Researcher: How does a small helical protein grip exposed strands where greasy side chains lie among charged and polar ones? The site is on bacterial single-stranded DNA-binding protein.

Target: MAGSVNKVFLMGNLTRDIEVRHISPDTSVAHIGLAVNRRYRTRDGDNREETTFVECEAWGRTGELMSQYLNKGRPVFIEGRLKLDQWQDREGNNRSRLKVVVENFQFVDSKGGDSGGRAGAPAASRSQSETAYEPLEEDDIPF

Starting minibinder: GYLEEALRRIEEAADEGPSALEDLIFELLEELIERGKLTKEIERKVRRALERGKSEDLIEAIKEVAKALQ

In silico complex, binder last:
């Protein structure tokens, strides 16, 4: 049998506040909506933008931490795996939808908080354009 | 009772997909936990159903939770 890989990396913005639901006092799941934008330039020089909406879920402590520190509109980086939901609609057609199960996440500051942490020298806070250019070169999740 | 209401809501929710069934299961779970009737078997079944995302598994889990509430 051949091996397989099921891994997804996404960075985007929350489309809504995170809802956490409990299965038991010790177990919970968070439901997360993510908007992932793609910007590109055509050969004619036109700027284009494409948005993909992704439904995610995060189990246990991961989801609780996301809910505690993230809200609608905030950026986040996630890594996870695809999960296929399946059902039959009222017309009898088989339907399915991909979701992402979050396995890990990292904070992404919206205005260059610690996203510029790689260049977090005091001089950067004085005159650098630290808020508009945010490379994510290291793990900035404090967990 | 809870089972009769759950069966009615299952029929309505199943047409809409797993999200509606998940909403129903969490409503019933909240009550089950509040009454102190949650068992490890039920928790395991519910978790598996939610992880798999198949409507048939979710429906079975809803029935088990509803029966435990009666």
């Amino acid at each position: 049998m051949a091996g397989s890989v099921n891994k997804v990396f996404l960075m985007g913005n929350l489309t809504r506040d995170i809802e956490v639901r409990h299965i038991s006092p010790d177990t919970s799941v968070a439901h997360i909506g993510l908007a992932v934008n793609r910007r590109y330039r055509t050969r004619d020089g036109d700027n284009r933008e494409e948005t993909t909406f992704v439904e995610c879920e995060a189990w246990g402590r991961t989801g609780e931490l996301m809910s505690q520190y993230l809200n609608k509109g905030r950026p986040v980086f996630i890594e996870g795996r695809l999960k296929l939901d399946q059902w039959q609609d009222r017309e009898g057609n088989n339907r399915s939808r991909l979701k992402v199960v979050v396995e890990n996440f990292q904070f992404v500051d919206s205005k260059g908080g610690d996203s510029g942490g790689r260049a977090g020298a005091p001089a950067a806070s004085r005159s650098q354009s630290e808020t508009a250019y945010e490379p994510l070169e290291e793990d900035d999740i404090p967990f | 009772g809870y089972l009769e209401e759950a069966l009615r809501r299952i029929e309505e929710a199943a047409d809409e997909g797993p999200s509606a069934l998940e909403d129903l299961i969490f409503e019933l779970l909240e009550e089950l936990i509040e009454r102190g009737k949650l068992t490890k078997e039920i928790e395991r079944k519910v978790r598996r159903a939610l992880e798999r995302g198949k409507s048939e598994d979710l429906i079975e889990a809803i029935k088990e939770v509803a029966k435990a509430l009666q």

Modeller: It has to cover the nonpolar patches while giving nearby polar groups suitable partners. All structures and outcomes here are computed rather than measured. Each variant is compared with the parent, the best design so far.

Researcher: Is D15E with E22M an upgrade for binding?

Modeller: No, it's a predicted downgrade. In helix 1, Glu15 lies against the target's Arg90 as Asp15 does. In helix 2, Met22 removes a negative charge near the target's Asp85 but only grazes that residue and Lys99. These contacts don't explain the loss.

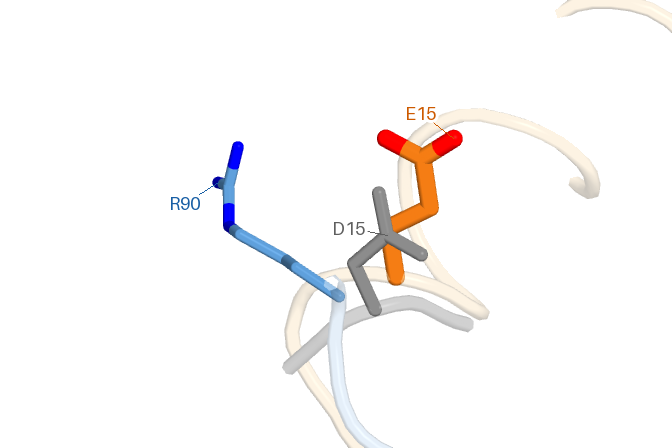
D15E beside Arg90, with the old side chain gray, the new one orange and target residues blue. Here and below, any dashes link polar atoms that lie close in one sampled model; the text counts only contacts that most of the models share.

Researcher: What's the verdict on F26W with I33F: tighter, looser or the same?

Modeller: Much looser, by prediction, with no reliable placement of the binder. Both are in helix 2, where Phe26 covers the target's Arg21, His22 and Ile23, and Ile33 skims the same strand. Larger rings may crowd it, but either mutation could be responsible.

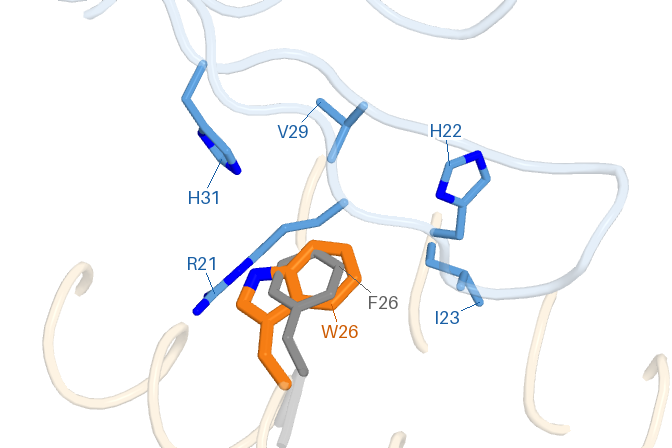
F26W with the target's Arg21, His22, Ile23, Val29 and His31.

Researcher: Would E27D with G53N make the binder better?

Modeller: Probably not; it looks worse in the model. Position 27 has no steady contact either way. In the binder's loop, Gly53 forms a backbone hydrogen bond with the target's Gln86, whereas Asn53 meets its Lys83 and hydrogen-bonds to its Asp85. That may be a poor trade, though neither mutation is isolated.

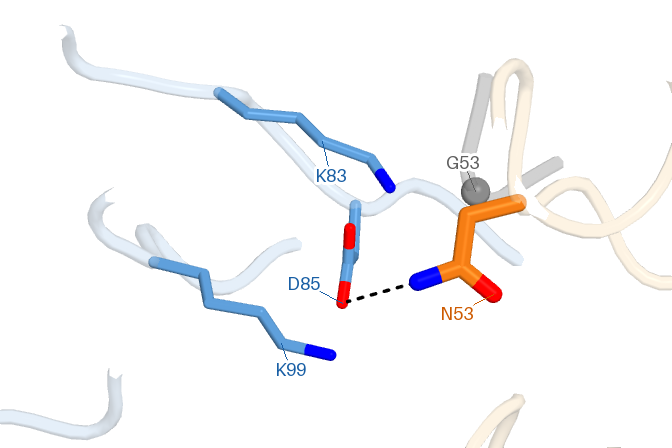
G53N with the target's Lys83, Asp85 and Lys99.

Researcher: Does F26H hurt binding?

Modeller: Yes, it's predicted to. His26 keeps the target's Arg21 but loses His22 and Ile23, and the binder's Gly53 and Ser55 lose their backbone bonds to Gln86. A smaller, more polar ring probably covers this strand less well, and a new salt bridge from the binder's Glu22 to Lys99 doesn't compensate.

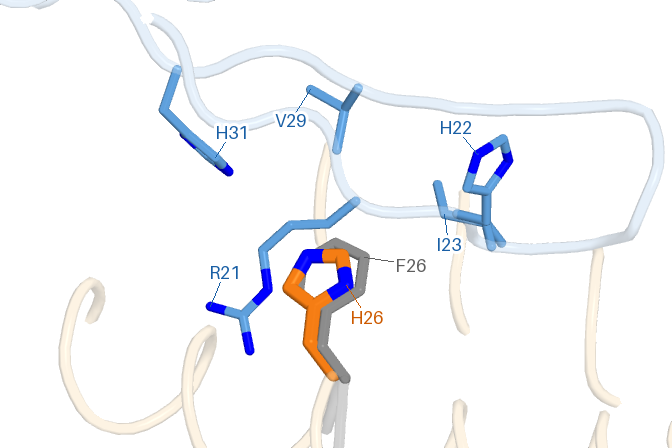
F26H with the target's Arg21, His22, Ile23, Val29 and His31.

Researcher: Would the variant with E16D and L50S bind better or worse than the parent?

Modeller: Far worse, the prediction says, and no dependable complex emerges. Glu16 only brushes the target's Trp87, but Leu50, in helix 3, rests on its Ile23 and Trp59. Losing that hydrophobic bulk is the likelier cause, although the mutations come together.

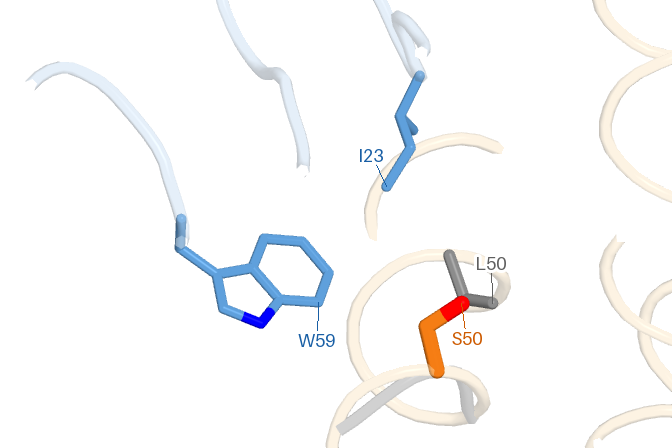
L50S with the target's Ile23 and Trp59.

Researcher: My colleague thinks E51M binds more poorly than the parent. Is that true?

Modeller: No, predicted binding is comparable. Met51 lies on the target's Trp59, as Glu51 does. Methionine should suit an indole ring, but the binder's Arg47 leaves that ring and the backbone bonds to Gln86 disappear, perhaps cancelling any benefit.

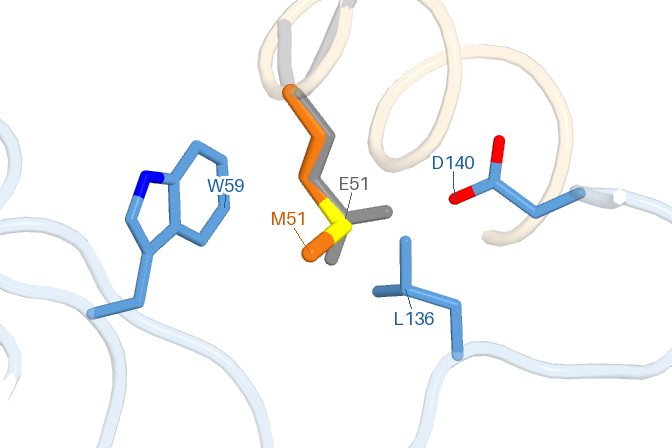
E51M, with the old binder laid onto the new pose, near the target's Trp59, Leu136 and Asp140.

Researcher: Is K54T an upgrade?

Modeller: No, a computed downgrade. Lys54, in the loop, lies along the target's Gln86 and hydrogen-bonds to it. Thr54 hardly reaches it, and the neighbouring Gly53 loses its backbone bond. A short, branched side chain may fit this loop poorly.

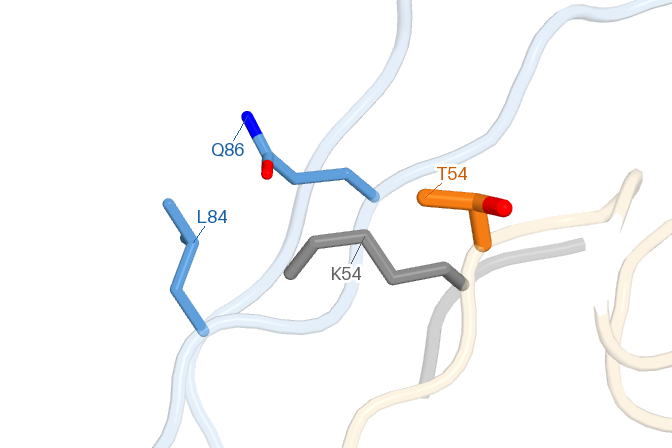
K54T with the target's Leu84 and Gln86.

Researcher: And G53R: tighter, looser or the same?

Modeller: The same, as modelled. Arg53 replaces the backbone bond to the target's Gln86 with a salt bridge to its Asp85, but also approaches its positive Lys99. Hydrogen bonds elsewhere reshuffle, and gains and losses seem to balance.

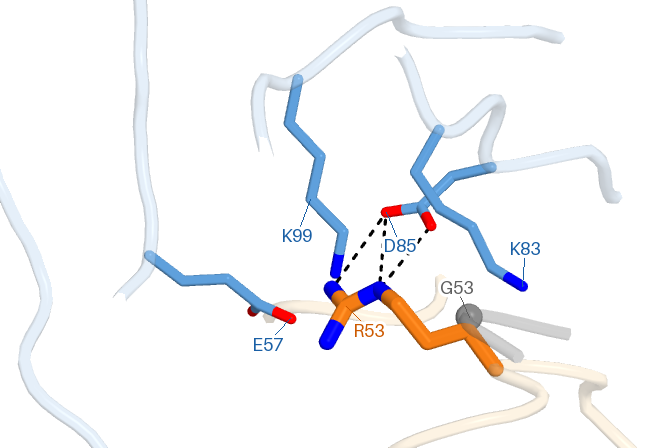
G53R with the target's Glu57, Lys83, Asp85 and Lys99.

Researcher: Would R47Y make the binder better?

Modeller: Probably not; the prediction looks unchanged. From helix 3, Tyr47 keeps arginine's contacts with the target's Ile23 and Trp59 and adds Thr27. However, the binder's Glu51 leaves Trp59 and the backbone bonds to Gln86 go. The positive charge appears dispensable here.

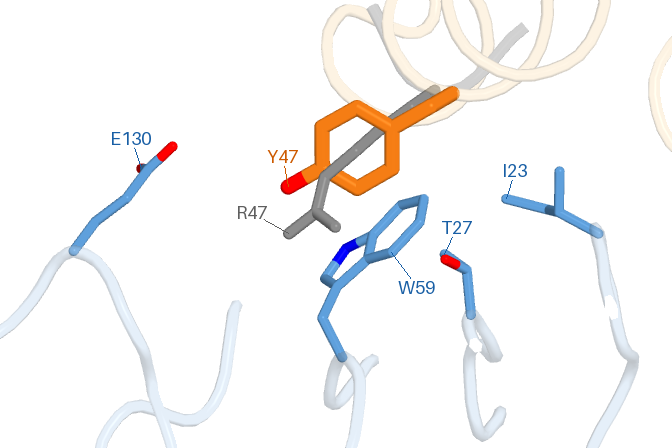
R47Y with the target's Ile23, Thr27, Trp59 and Glu130.

Researcher: Does E11D hurt binding?

Modeller: No, it's predicted to help, and this variant becomes the parent. The acidic side chain in helix 1 gets shorter, but neither version touches the target steadily, so the contacts offer no explanation.

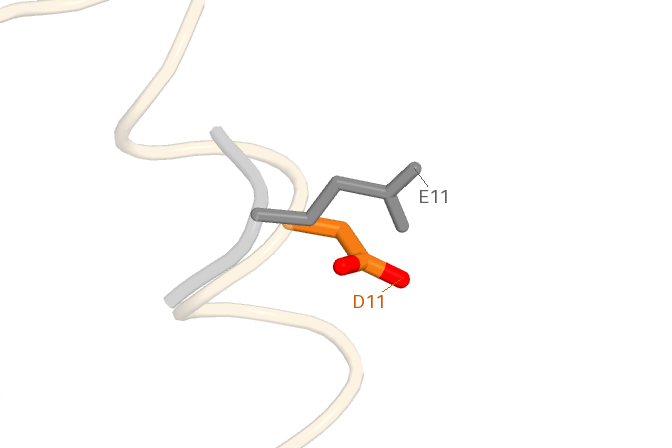
E11D, with no target residue close enough to be drawn.

Researcher: Would I33M bind better or worse than that parent?

Modeller: Better, by prediction, so it's carried forward too. Ile33 now sits against the target's Ser24 and Pro25, while Met33 runs along His22, Ile23 and Ser24. A flexible, unbranched chain may follow the strand more closely. The binder's Ala14 also gains contact with the target's Arg90.

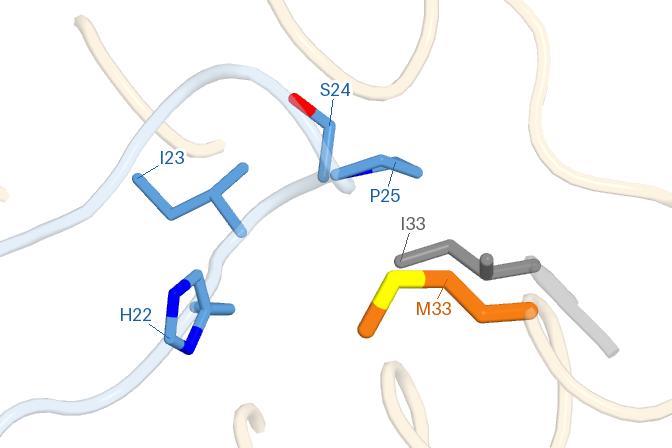
I33M with the target's His22, Ile23, Ser24 and Pro25.

Researcher: Is my colleague correct that P18I weakens binding?

Modeller: No, it's comparable in the model. In helix 2, Ile18 keeps proline's contact with the target's Trp87 and adds Asp85. The binder's Lys54 gains hydrogen bonds to Leu84 and Gln86, yet the extra contacts bring no evident advantage.

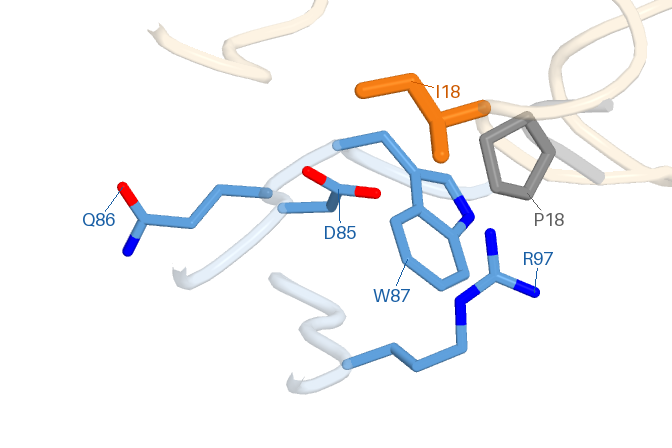
P18I with the target's Asp85, Gln86, Trp87 and Arg97.

Researcher: Is K54R an upgrade?

Modeller: No, it's predicted to be a sideways move. In this parent Lys54 only skims the target's Gln86, and Arg54 does likewise. One long, positive side chain replaces another without finding a new partner.

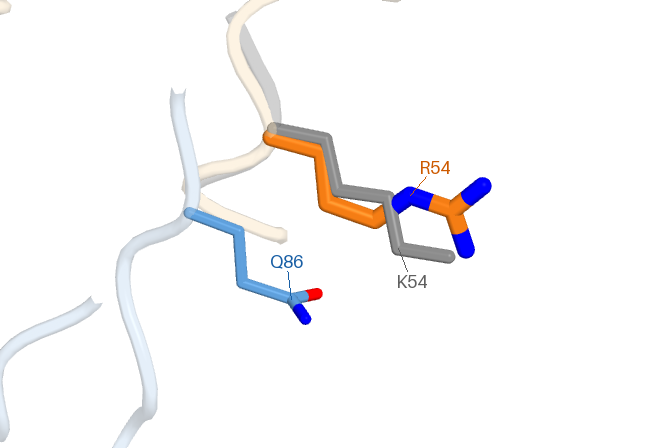
K54R beside the target's Gln86.

Researcher: What's your verdict on L21Y with E51M?

Modeller: Looser, as computed. Position 21, in helix 2, makes no steady target contact before or after. Met51 stays on the target's Trp59, and the binder's Lys54 gains hydrogen bonds. The contacts don't explain the drop. Tyr21 is a suspect, since E51M alone is neutral, but that comparison uses an earlier parent.

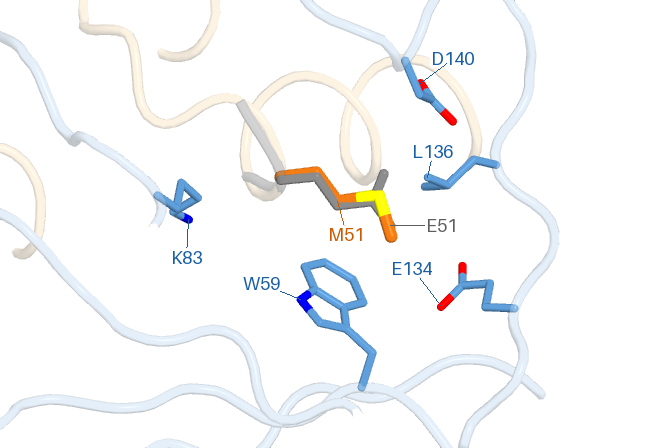
E51M, with the old binder laid onto the new pose, near the target's Trp59, Lys83, Glu134, Leu136 and Asp140.

Researcher: Would R47L make the binder better?

Modeller: Probably not; predicted binding looks worse. Here Arg47 touches the target's Thr27 and Trp59, while Leu47 keeps only Trp59. It gives up one neighbour without finding another, which suggests that being hydrophobic isn't enough.

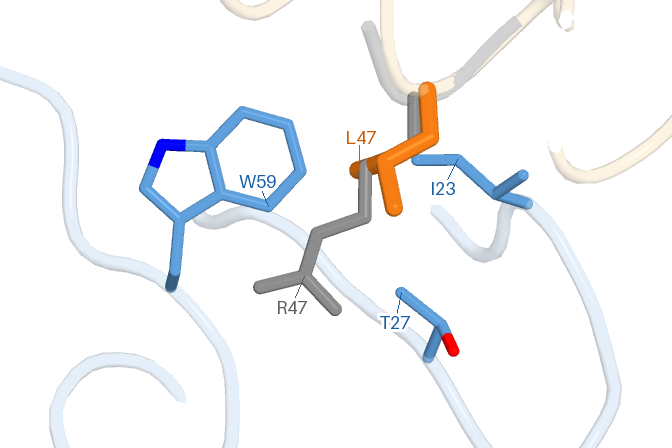
R47L with the target's Ile23, Thr27 and Trp59.

Researcher: Does K54L hurt binding?

Modeller: No, modelled binding is essentially unchanged. Leu54 settles against the target's Gln86, which lysine scarcely touches in this parent. Charge seems unnecessary here, so the earlier loss with threonine may reflect its shape or that parent's closer lysine contact.

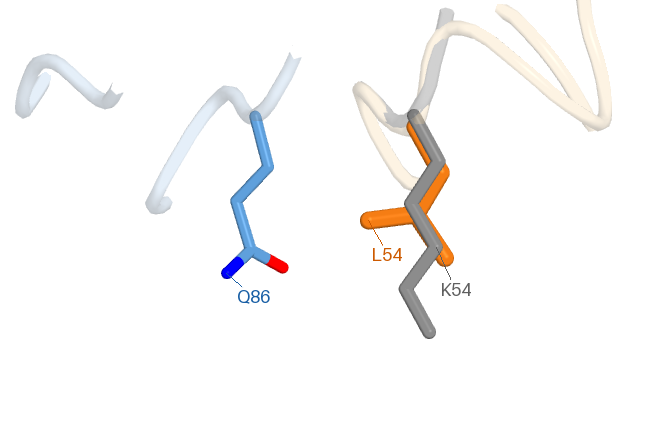
K54L beside the target's Gln86.

Researcher: Would reverting with D11E bind better or worse?

Modeller: Neither; it's predicted to be about the same, and Asp11 stays. Asp11 now forms a salt bridge with the target's Arg90, which Glu11 lacks. Losing it costs nothing clear, so the earlier gain at this position deserves caution.

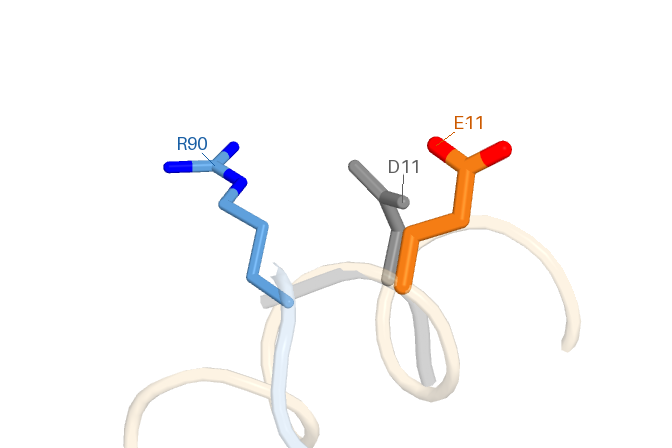
D11E beside the target's Arg90.

Researcher: My colleague expects R47V with E51M to bind more poorly. Do you agree?

Modeller: No, it's predicted to bind more strongly and becomes the parent. Val47 touches the target's Ile23 and Trp59, where arginine touches Thr27 and Trp59, and Met51 stays on Trp59. Replacing both charged residues plausibly gives the indole a better nonpolar cover. R47V never appears alone, so the credit belongs to the pair.

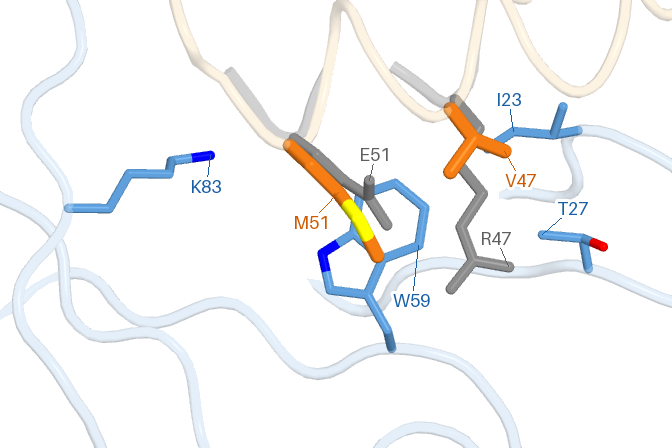
R47V and E51M with the target's Ile23, Thr27, Trp59 and Lys83.

Researcher: Is V47I an upgrade?

Modeller: No, a sideways move by prediction, so valine stays. Ile47 keeps the target's Ile23 and Trp59 and adds Thr27, while the binder's Glu22 comes near the like-charged Asp85. Either β-branched residue seems able to span the patch.

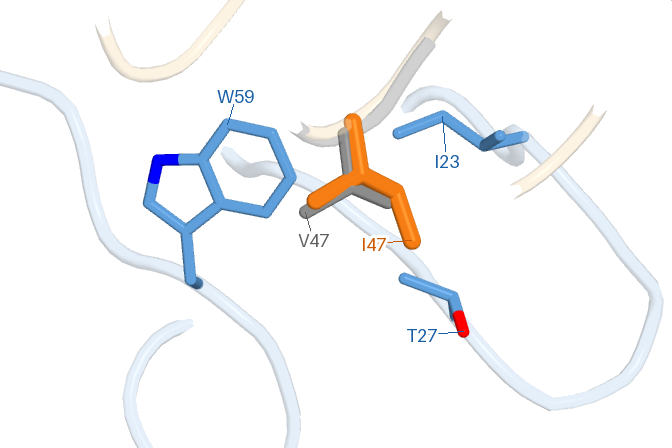
V47I with the target's Ile23, Thr27 and Trp59.

Researcher: Which design is best overall, and what does this target want?

Modeller: The best carries E11D, I33M, R47V and E51M. Its interface is confidently modelled, and it's predicted to bind far better than the start.

Final design: GYLEEALRRIDEAADEGPSALEDLIFELLEELMERGKLTKEIERKVVRALMRGKSEDLIEAIKEVAKALQ

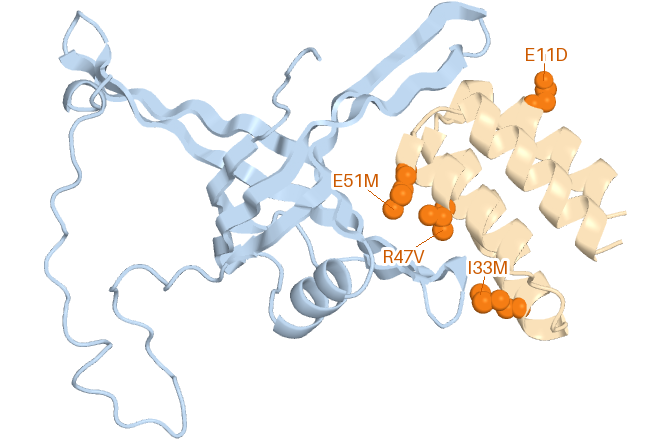
The final complex, with the target pale blue, the binder pale orange and side chains that differ from the start as orange spheres.

Modeller: The predictions favor a fitted hydrophobic surface over the target's Ile23 and Trp59. The binder's Phe26, Leu29, Met33 and Val46 gather around Ile23, Leu50 and Val47 span both residues, and Met51 adds to the cover on Trp59. They favor phenylalanine at 26, a flexible methionine at 33, and valine or isoleucine at 47 alongside Met51.

Polar contacts frame that core, though most aren't probed individually. The binder's Asp23 pairs with the target's Arg21, its Asp11 and Asp15 with Arg90, and its Glu43 with Ser24 and Thr27. Its Gly53 and Ser55 bond to the backbone of Gln86, while position 54 accepts lysine, arginine or leucine.

The predictions argue against histidine at 26, threonine at 54, and leucine at 47 beside Glu51. The largest losses come with paired mutations that enlarge the side chains at 26 and 33 or include serine at 50, so those are best avoided too.